# Fitting an antibody to a Bacillales glutaredoxin domain

The surface this antibody covers has three parts: a helix bearing charged side chains, a cluster of loops with exposed backbone and hydrophobic residues, and a strand leading toward a basic edge. It belongs to a glutaredoxin domain-containing protein from Bacillales.

Target: MAQAIVYSSTNCGFCKQLKTYLEEQNISYDERNIDENEAYREELARLGMMSVPLTLIGEKQILGFNPNRIKKALAALEAAE

Starting antibody Fv: VH: QVQLVQSGAEVKKPGASVKVSCKASGYGFLYSWFHWVRQAPGQGLEWIGKIYPKRSYTHFNQKFEDRATLTVDRSTSTVYMELSSLRSEDTAVYYCAKTDPHNNQYWGQGTTVTVSS VL: DIQMTQSPSSLSASVGDRVTITCRTSGNEDVYIAWYQQKPGKAPKLLIYNTDYLADAVPSRFSGSGSGTDYTLTISSLQPEDFATYYCQHYSGSSTTFGGGTKVEIK

All complexes here are computer models, and the binding outcomes drawn from them are predictions rather than measurements. Numbering runs sequentially along each chain. Antibody residues are marked heavy or light, and all others belong to the target.

At the start, the heavy chain covers the helix from Glu38 to Arg46 and the loop that follows. The light chain covers Phe14, the stretch from Ile62 to Phe65, and the basic pair Arg69 and Lys72. Each step mutates the working design, the best so far, and is compared with it.

## CDR-H2 and CDR-L2

Step 1 introduces heavy Y57W and light Y49F, and predicted affinity rises. Heavy Trp57 keeps the tyrosine's packing on Ala45 and Arg46 and also reaches Glu42. In the framework, light Phe49 rests against Phe14, which the tyrosine only grazed. Broader aromatic packing may explain the gain, and both mutations enter the working design.

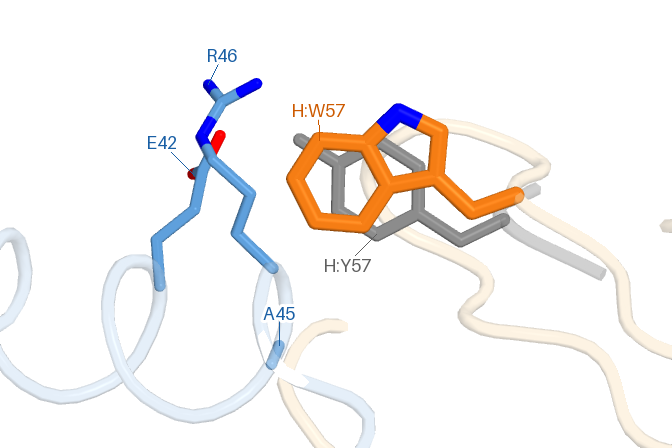
Heavy Y57W beside Glu42, Ala45 and Arg46, with the old side chain gray, the new one orange and the target's residues blue. In every panel, a dashed line is a polar contact in that particular model; the description keeps to bonds found in a majority of the models.

Step 2, heavy Y52H with light S92N, is expected to hurt. Heavy His52 packs on Ala45 as the tyrosine did, while light Asn92 in CDR-L3 merely brushes Gly48 and Met49. Contacts come and go elsewhere, but none clearly explains the decline.

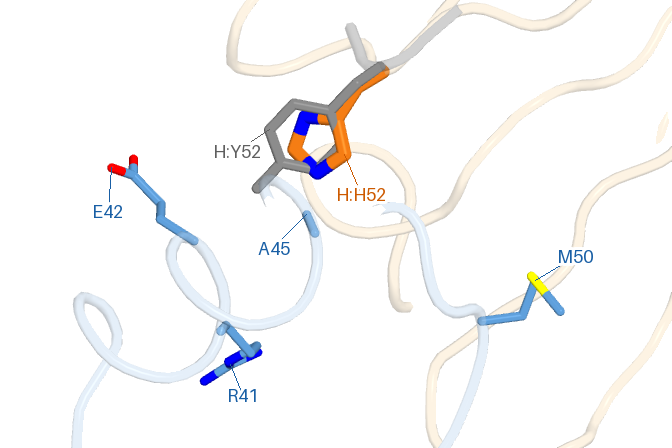
Heavy Y52H near Arg41, Glu42, Ala45 and Met50.

Step 3 tries heavy Y52N and light S92R at the same positions, and predicted affinity falls. The small, polar heavy Asn52 nearly loses touch with Ala45, and light Arg92 finds no lasting partner. Weaker packing is a possible cause. Neither pair is kept.

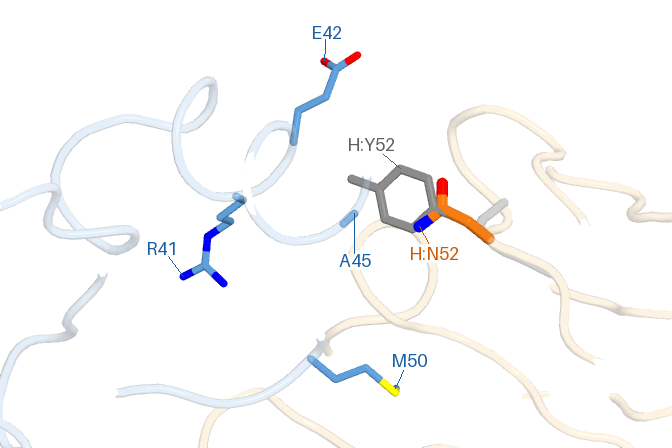
Heavy Y52N near Arg41, Glu42, Ala45 and Met50.

In step 4, heavy Y52L and light Y53H raise predicted affinity. Heavy Leu52 touches Met50 as well as Ala45, a nonpolar setting suited to leucine. Light His53 retains the packing on Phe14 and the hydrogen bond to the Phe65 backbone, and now lies against Gly64 and Phe65 too. The smaller ring may fit this loop more closely. Both mutations carry forward.

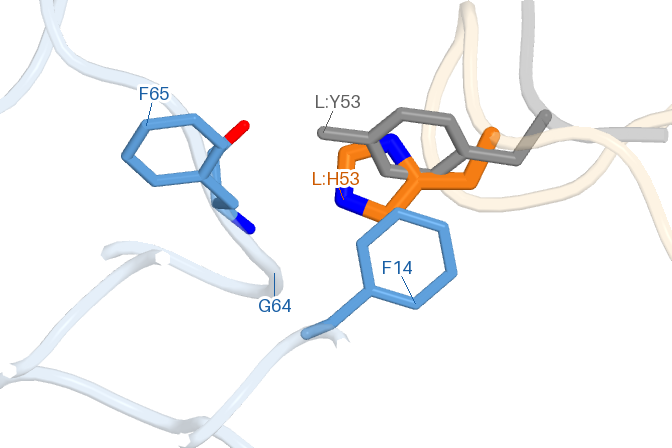
Light Y53H against Phe14, Gly64 and Phe65.

Step 5 combines heavy Y31D/L52Y/H102F with light H53Y and is expected to hurt. The restored tyrosines give up contact with Met50 and Gly64. In CDR-H1, heavy Asp31 loses the tyrosine's hydrogen bonds to Glu38 and Glu42 and brings negative charge near Glu38. In CDR-H3, heavy Phe102 trades a hydrogen bond to Asp35 for packing on Ser9. Any of these could contribute, and the set is dropped.

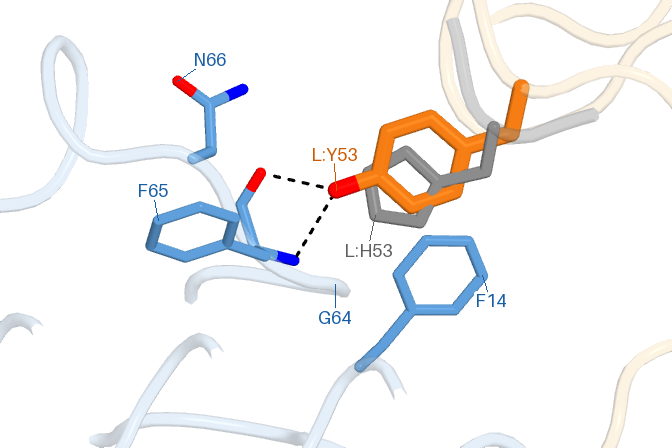
Light H53Y near Phe14, Gly64, Phe65 and Asn66.

## The charged edges and neighbouring loops

With light D30Y/N50L in step 6, predicted affinity falls sharply. Light Tyr30 in CDR-L1 packs on Lys60 and Arg69 but cannot reproduce the aspartate's salt bridge to Arg69. Light Leu50 touches Leu63, as the asparagine did. Removing an acid from this basic edge is the likelier cause, and the working design stands.

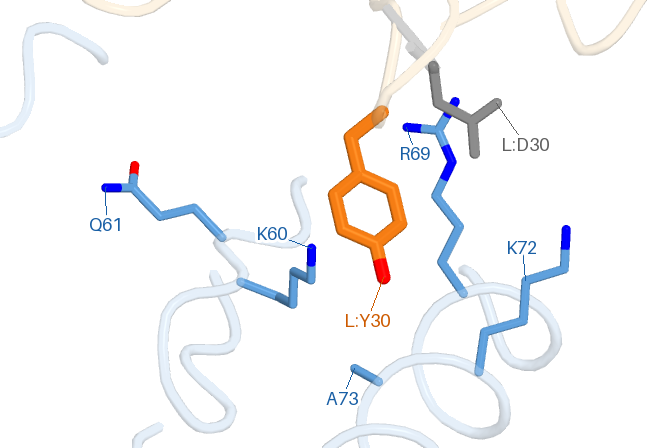
Light D30Y near Lys60, Arg69 and Lys72.

Step 7, heavy W57Y with light H53Y, is expected to hurt badly. Heavy Tyr57 gains a hydrogen bond to Arg46 but leaves Ala45. Light Tyr53 keeps its backbone hydrogen bond but no longer packs on Gly64 or Phe65. The new polar contact apparently cannot replace the lost packing, so both reversions are discarded.

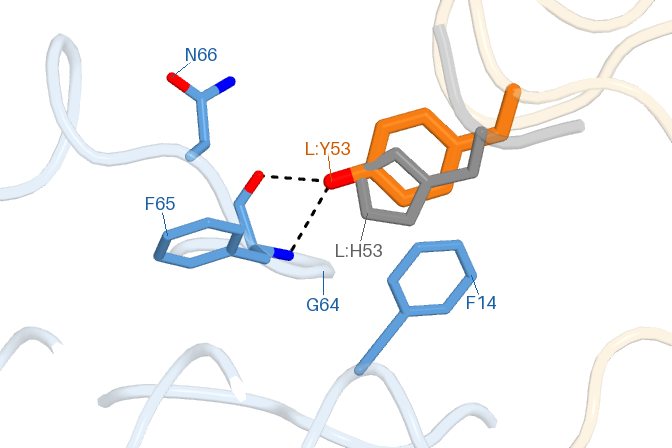
Light H53Y beside Phe14, Gly64 and Phe65.

Step 8 brings heavy Y31D/R55K and light T51D/S92D, and predicted affinity rises. Light Asp51 in CDR-L2 forms a hydrogen bond to Asn66 and a salt bridge to Arg69, where threonine had no stable contact. Heavy Lys55 keeps the salt bridge to Glu42 without the arginine's close approach to the like-charged Arg46. Light Asp92 has no steady partner, and heavy Asp31 again sits near Glu38.

Better charge pairing at light 51 and heavy 55 plausibly outweighs that repulsion, although no mutation is tested alone. All four join the working design.

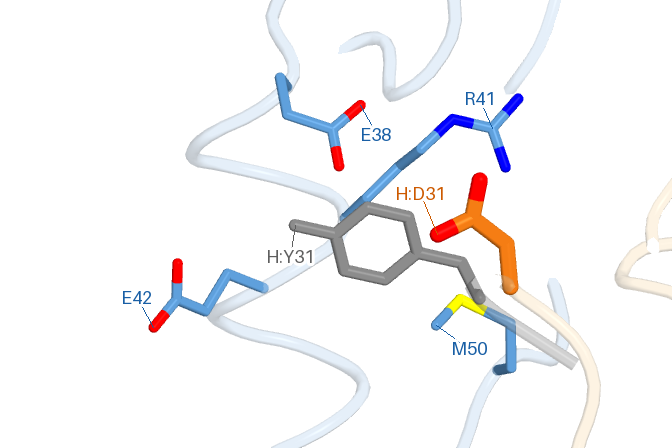
Heavy Y31D near Glu38, Arg41 and Glu42.

Predicted affinity drops steeply in step 9, with heavy K54R/K55Y and light H53L/L54F. Both heavy positions lose their salt bridges, to Glu38 and Glu42. Heavy Arg54 instead approaches the positive Arg41, while heavy Tyr55 packs on Glu42 and Ala45. Light Leu53 still touches Phe14 but cannot hydrogen-bond to Phe65 through its side chain, and light Phe54 holds no contact. Packing seems a poor substitute for these polar links, and the set is dropped.

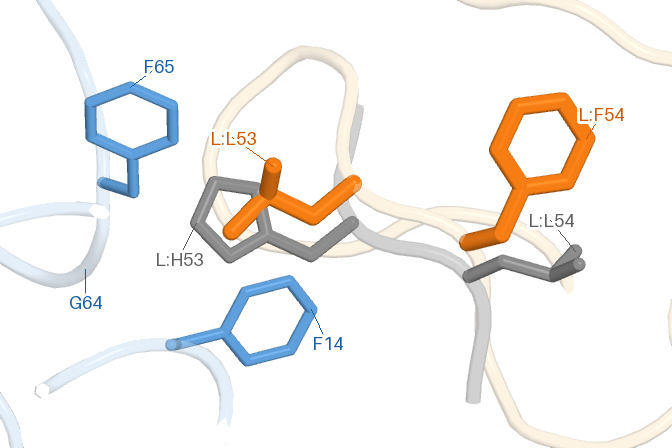
Light H53L/L54F near Phe14, Gly64 and Phe65.

## The light-chain loops and their heavy-chain neighbours

Step 10, heavy D100N with light Y91N, is expected to hurt and is not kept. Heavy position 100 only skims Met50 with either side chain, and light position 91 loses a faint contact with Leu63. Such small changes do not explain the result, though these residues might support the CDR3 loops from within.

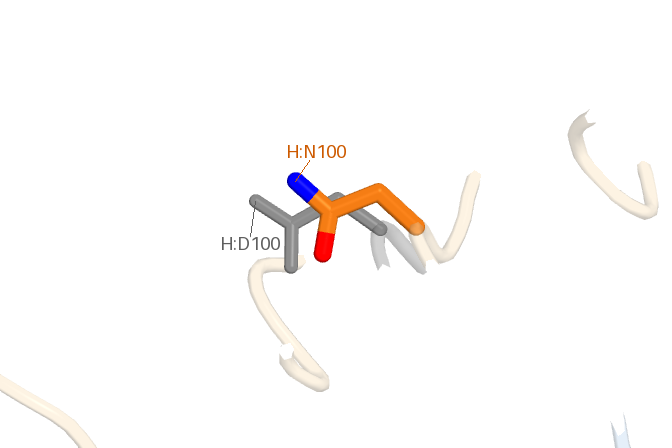
Heavy D100N, with no target residue close enough to be drawn.

In step 11, light V31W/H53V lowers predicted affinity greatly. Light Trp31 keeps its backbone hydrogen bond to Arg69 and adds nothing for its bulk. Light Val53, like leucine, holds Phe14 but loses Phe65. Nearby, the hydrogen bonds from light Asp51 to Asn66 and light Tyr71 to Arg69 disappear, suggesting a wider disturbance. The working design is unchanged.

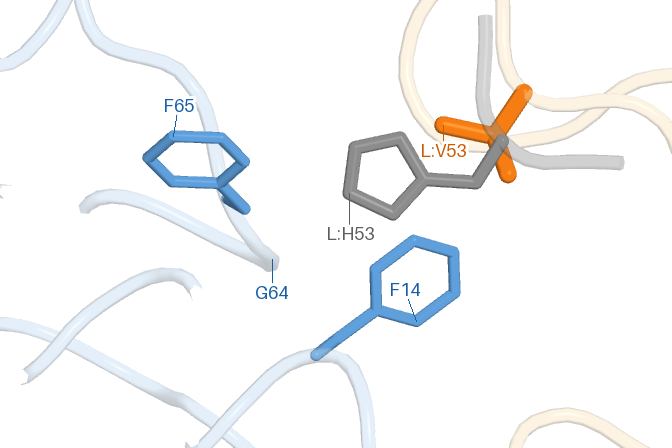
Light H53V near Phe14, Gly64 and Phe65.

Step 12 repeats heavy W57Y and light H53Y on the current working design, and predicted affinity again falls sharply. This time both tyrosines make the same contacts as the residues they replace, so those contacts do not explain the loss. The repeat supports retaining heavy Trp57 and light His53 without showing which matters more.

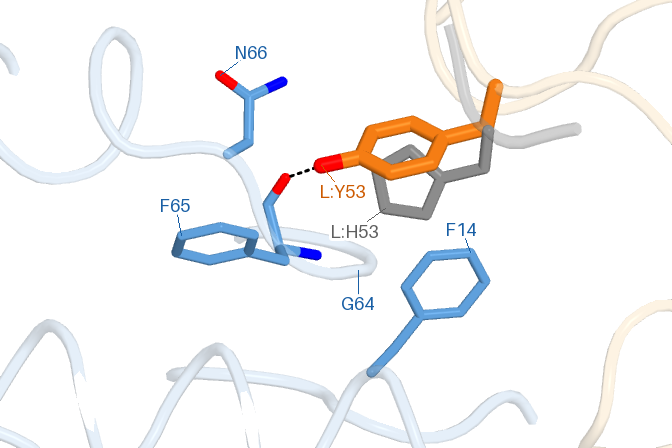
Light H53Y beside Phe14, Phe65 and Asn66.

Step 13, heavy K54R with light G93Y, leaves predicted affinity about level. Here heavy Arg54 preserves the salt bridge to Glu38. Light Tyr93 packs on Gly48 and Met49, which glycine scarcely reached. This edge of CDR-L3 seems to have room for a ring, but the pair brings no clear benefit and is not adopted.

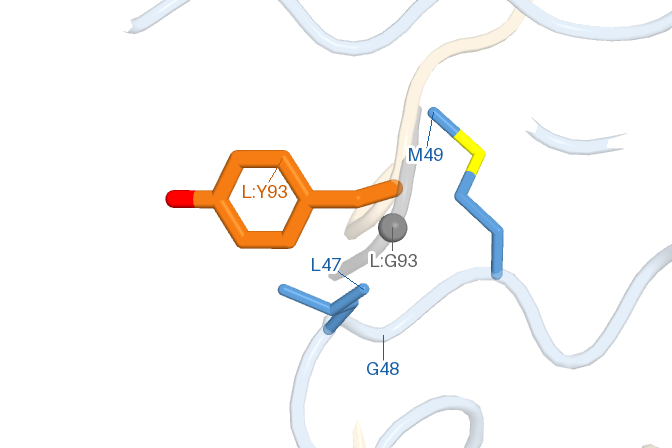
Light G93Y beside Leu47, Gly48 and Met49.

## CDR-H3 and the central loops

Step 14 pairs heavy H102D with light F49Q, and predicted affinity falls. Heavy Asp102 keeps the hydrogen bond to Ser9 but loses the histidine's packing on Cys12. Light Gln49 lets go of Phe14. Each mutation removes a ring from a nonpolar neighbour, a plausible reason for the decline, and neither is kept.

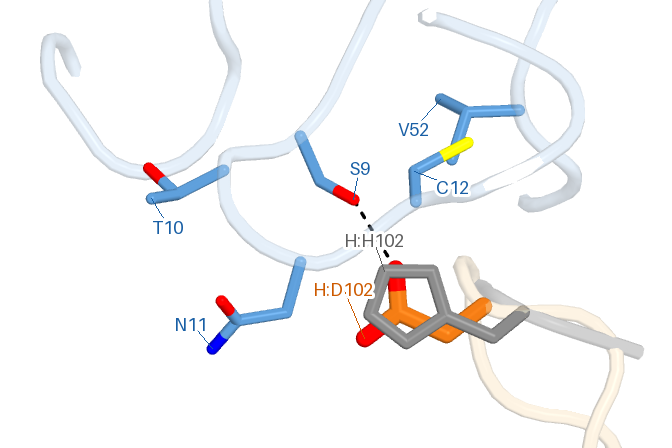
Heavy H102D near Ser9, Asn11 and Cys12.

Heavy P101M and light N50Y, in step 15, are expected to hurt. Heavy Met101 retains the packing on Ile34 and the backbone hydrogen bond with Val52, but loses Met50. Light Tyr50 extends from Leu63 to Gly64. The lost Met50 contact, or a poor fit for the larger ring, may be responsible. The pair is set aside.

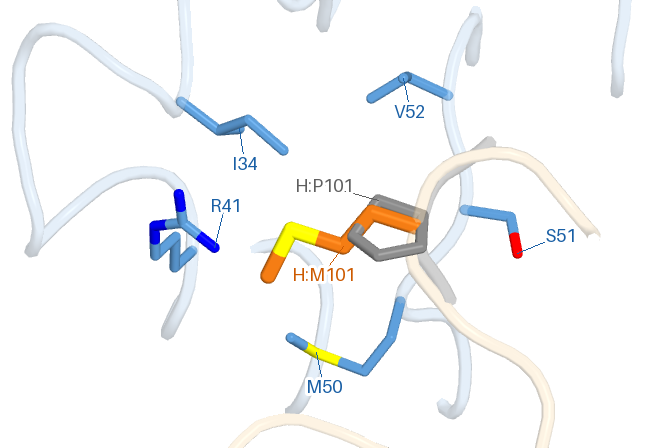
Heavy P101M near Ile34, Met50 and Val52.

Step 16 makes heavy H102F and light E29S/D51N/G93A, and predicted affinity falls. Light Ser29 loses the glutamate's salt bridge to Lys72 and its backbone hydrogen bond to Arg69. Light Asn51, a neutral counterpart of aspartate, loses Asn66 and only grazes Arg69. Heavy Phe102 packs on Ser9 and Ile34 but gives up the hydrogen bond and Cys12, while light Ala93 touches Gly48. Light Asp30 switches from Lys60 to Arg69, apparently too little compensation, and the set is dropped.

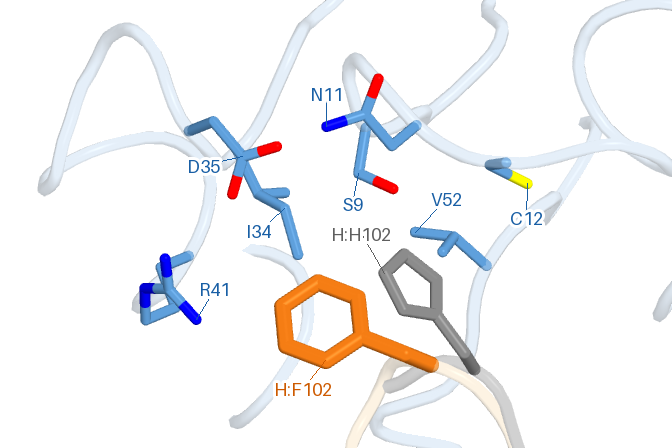
Heavy H102F near Ser9, Cys12 and Ile34.

With heavy P101I and light Y32D in step 17, predicted affinity barely moves. Heavy Ile101 preserves the proline's contacts and adds a backbone hydrogen bond with Met50. Light Asp32 gains a salt bridge to Arg69 but loses packing on Ile62 and Arg69, along with hydrogen bonds to the backbone of Gln61 and Leu63. Gains and losses may cancel, and the working design stays.

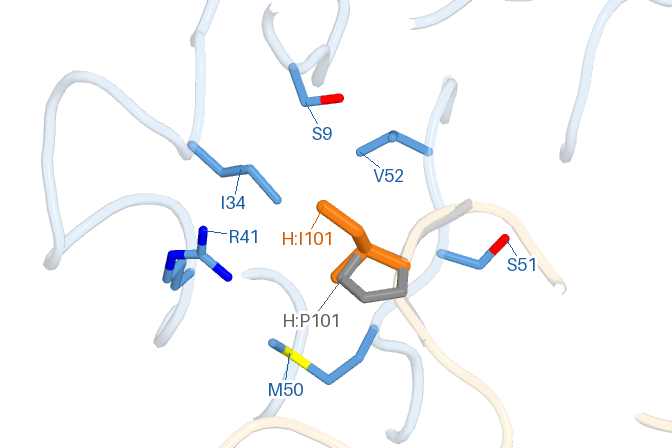
Heavy P101I near Ile34, Met50 and Val52.

## The whole interface

The best design comes from step 8 and carries heavy Y31D/Y52L/R55K/Y57W and light Y49F/T51D/Y53H/S92D. Its interface is modelled with confidence, and its predicted affinity is far above that of the starting antibody.

Final antibody Fv: VH: QVQLVQSGAEVKKPGASVKVSCKASGYGFLDSWFHWVRQAPGQGLEWIGKILPKKSWTHFNQKFEDRATLTVDRSTSTVYMELSSLRSEDTAVYYCAKTDPHNNQYWGQGTTVTVSS VL: DIQMTQSPSSLSASVGDRVTITCRTSGNEDVYIAWYQQKPGKAPKLLIFNDDHLADAVPSRFSGSGSGTDYTLTISSLQPEDFATYYCQHYDGSSTTFGGGTKVEIK

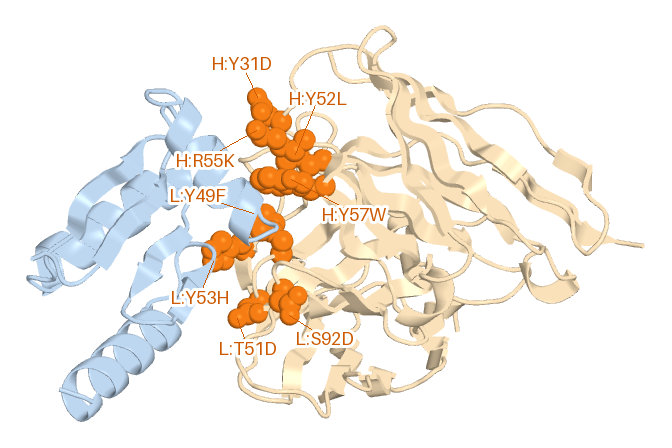
The final complex, with the target pale blue, the antibody pale orange and the side chains that differ from the start shown as orange spheres.

Because the mutations came in groups, preferences at single positions remain inferences. Along the helix, the predictions favor positive side chains at heavy 54 and 55, facing Glu38 and Glu42, with tryptophan at heavy 57 over Ala45 and Arg46. Heavy 52 fares best as leucine. In the centre, they favor proline or perhaps isoleucine at heavy 101 against Ile34 and Met50, and histidine at heavy 102 to reach both Ser9 and Cys12.

On the light chain, they favor phenylalanine at 49 against Phe14 and histidine at 53, which combines packing with a hydrogen bond to the Phe65 backbone. Acids at light 29, 30 and 51 suit the basic edge of Lys60, Arg69 and Lys72.

The predictions argue against neutralizing those acids, putting leucine or valine at light 53, or returning heavy 57 and light 53 together to tyrosine. Extra bulk is a poor trade wherever it costs a salt bridge or a backbone hydrogen bond.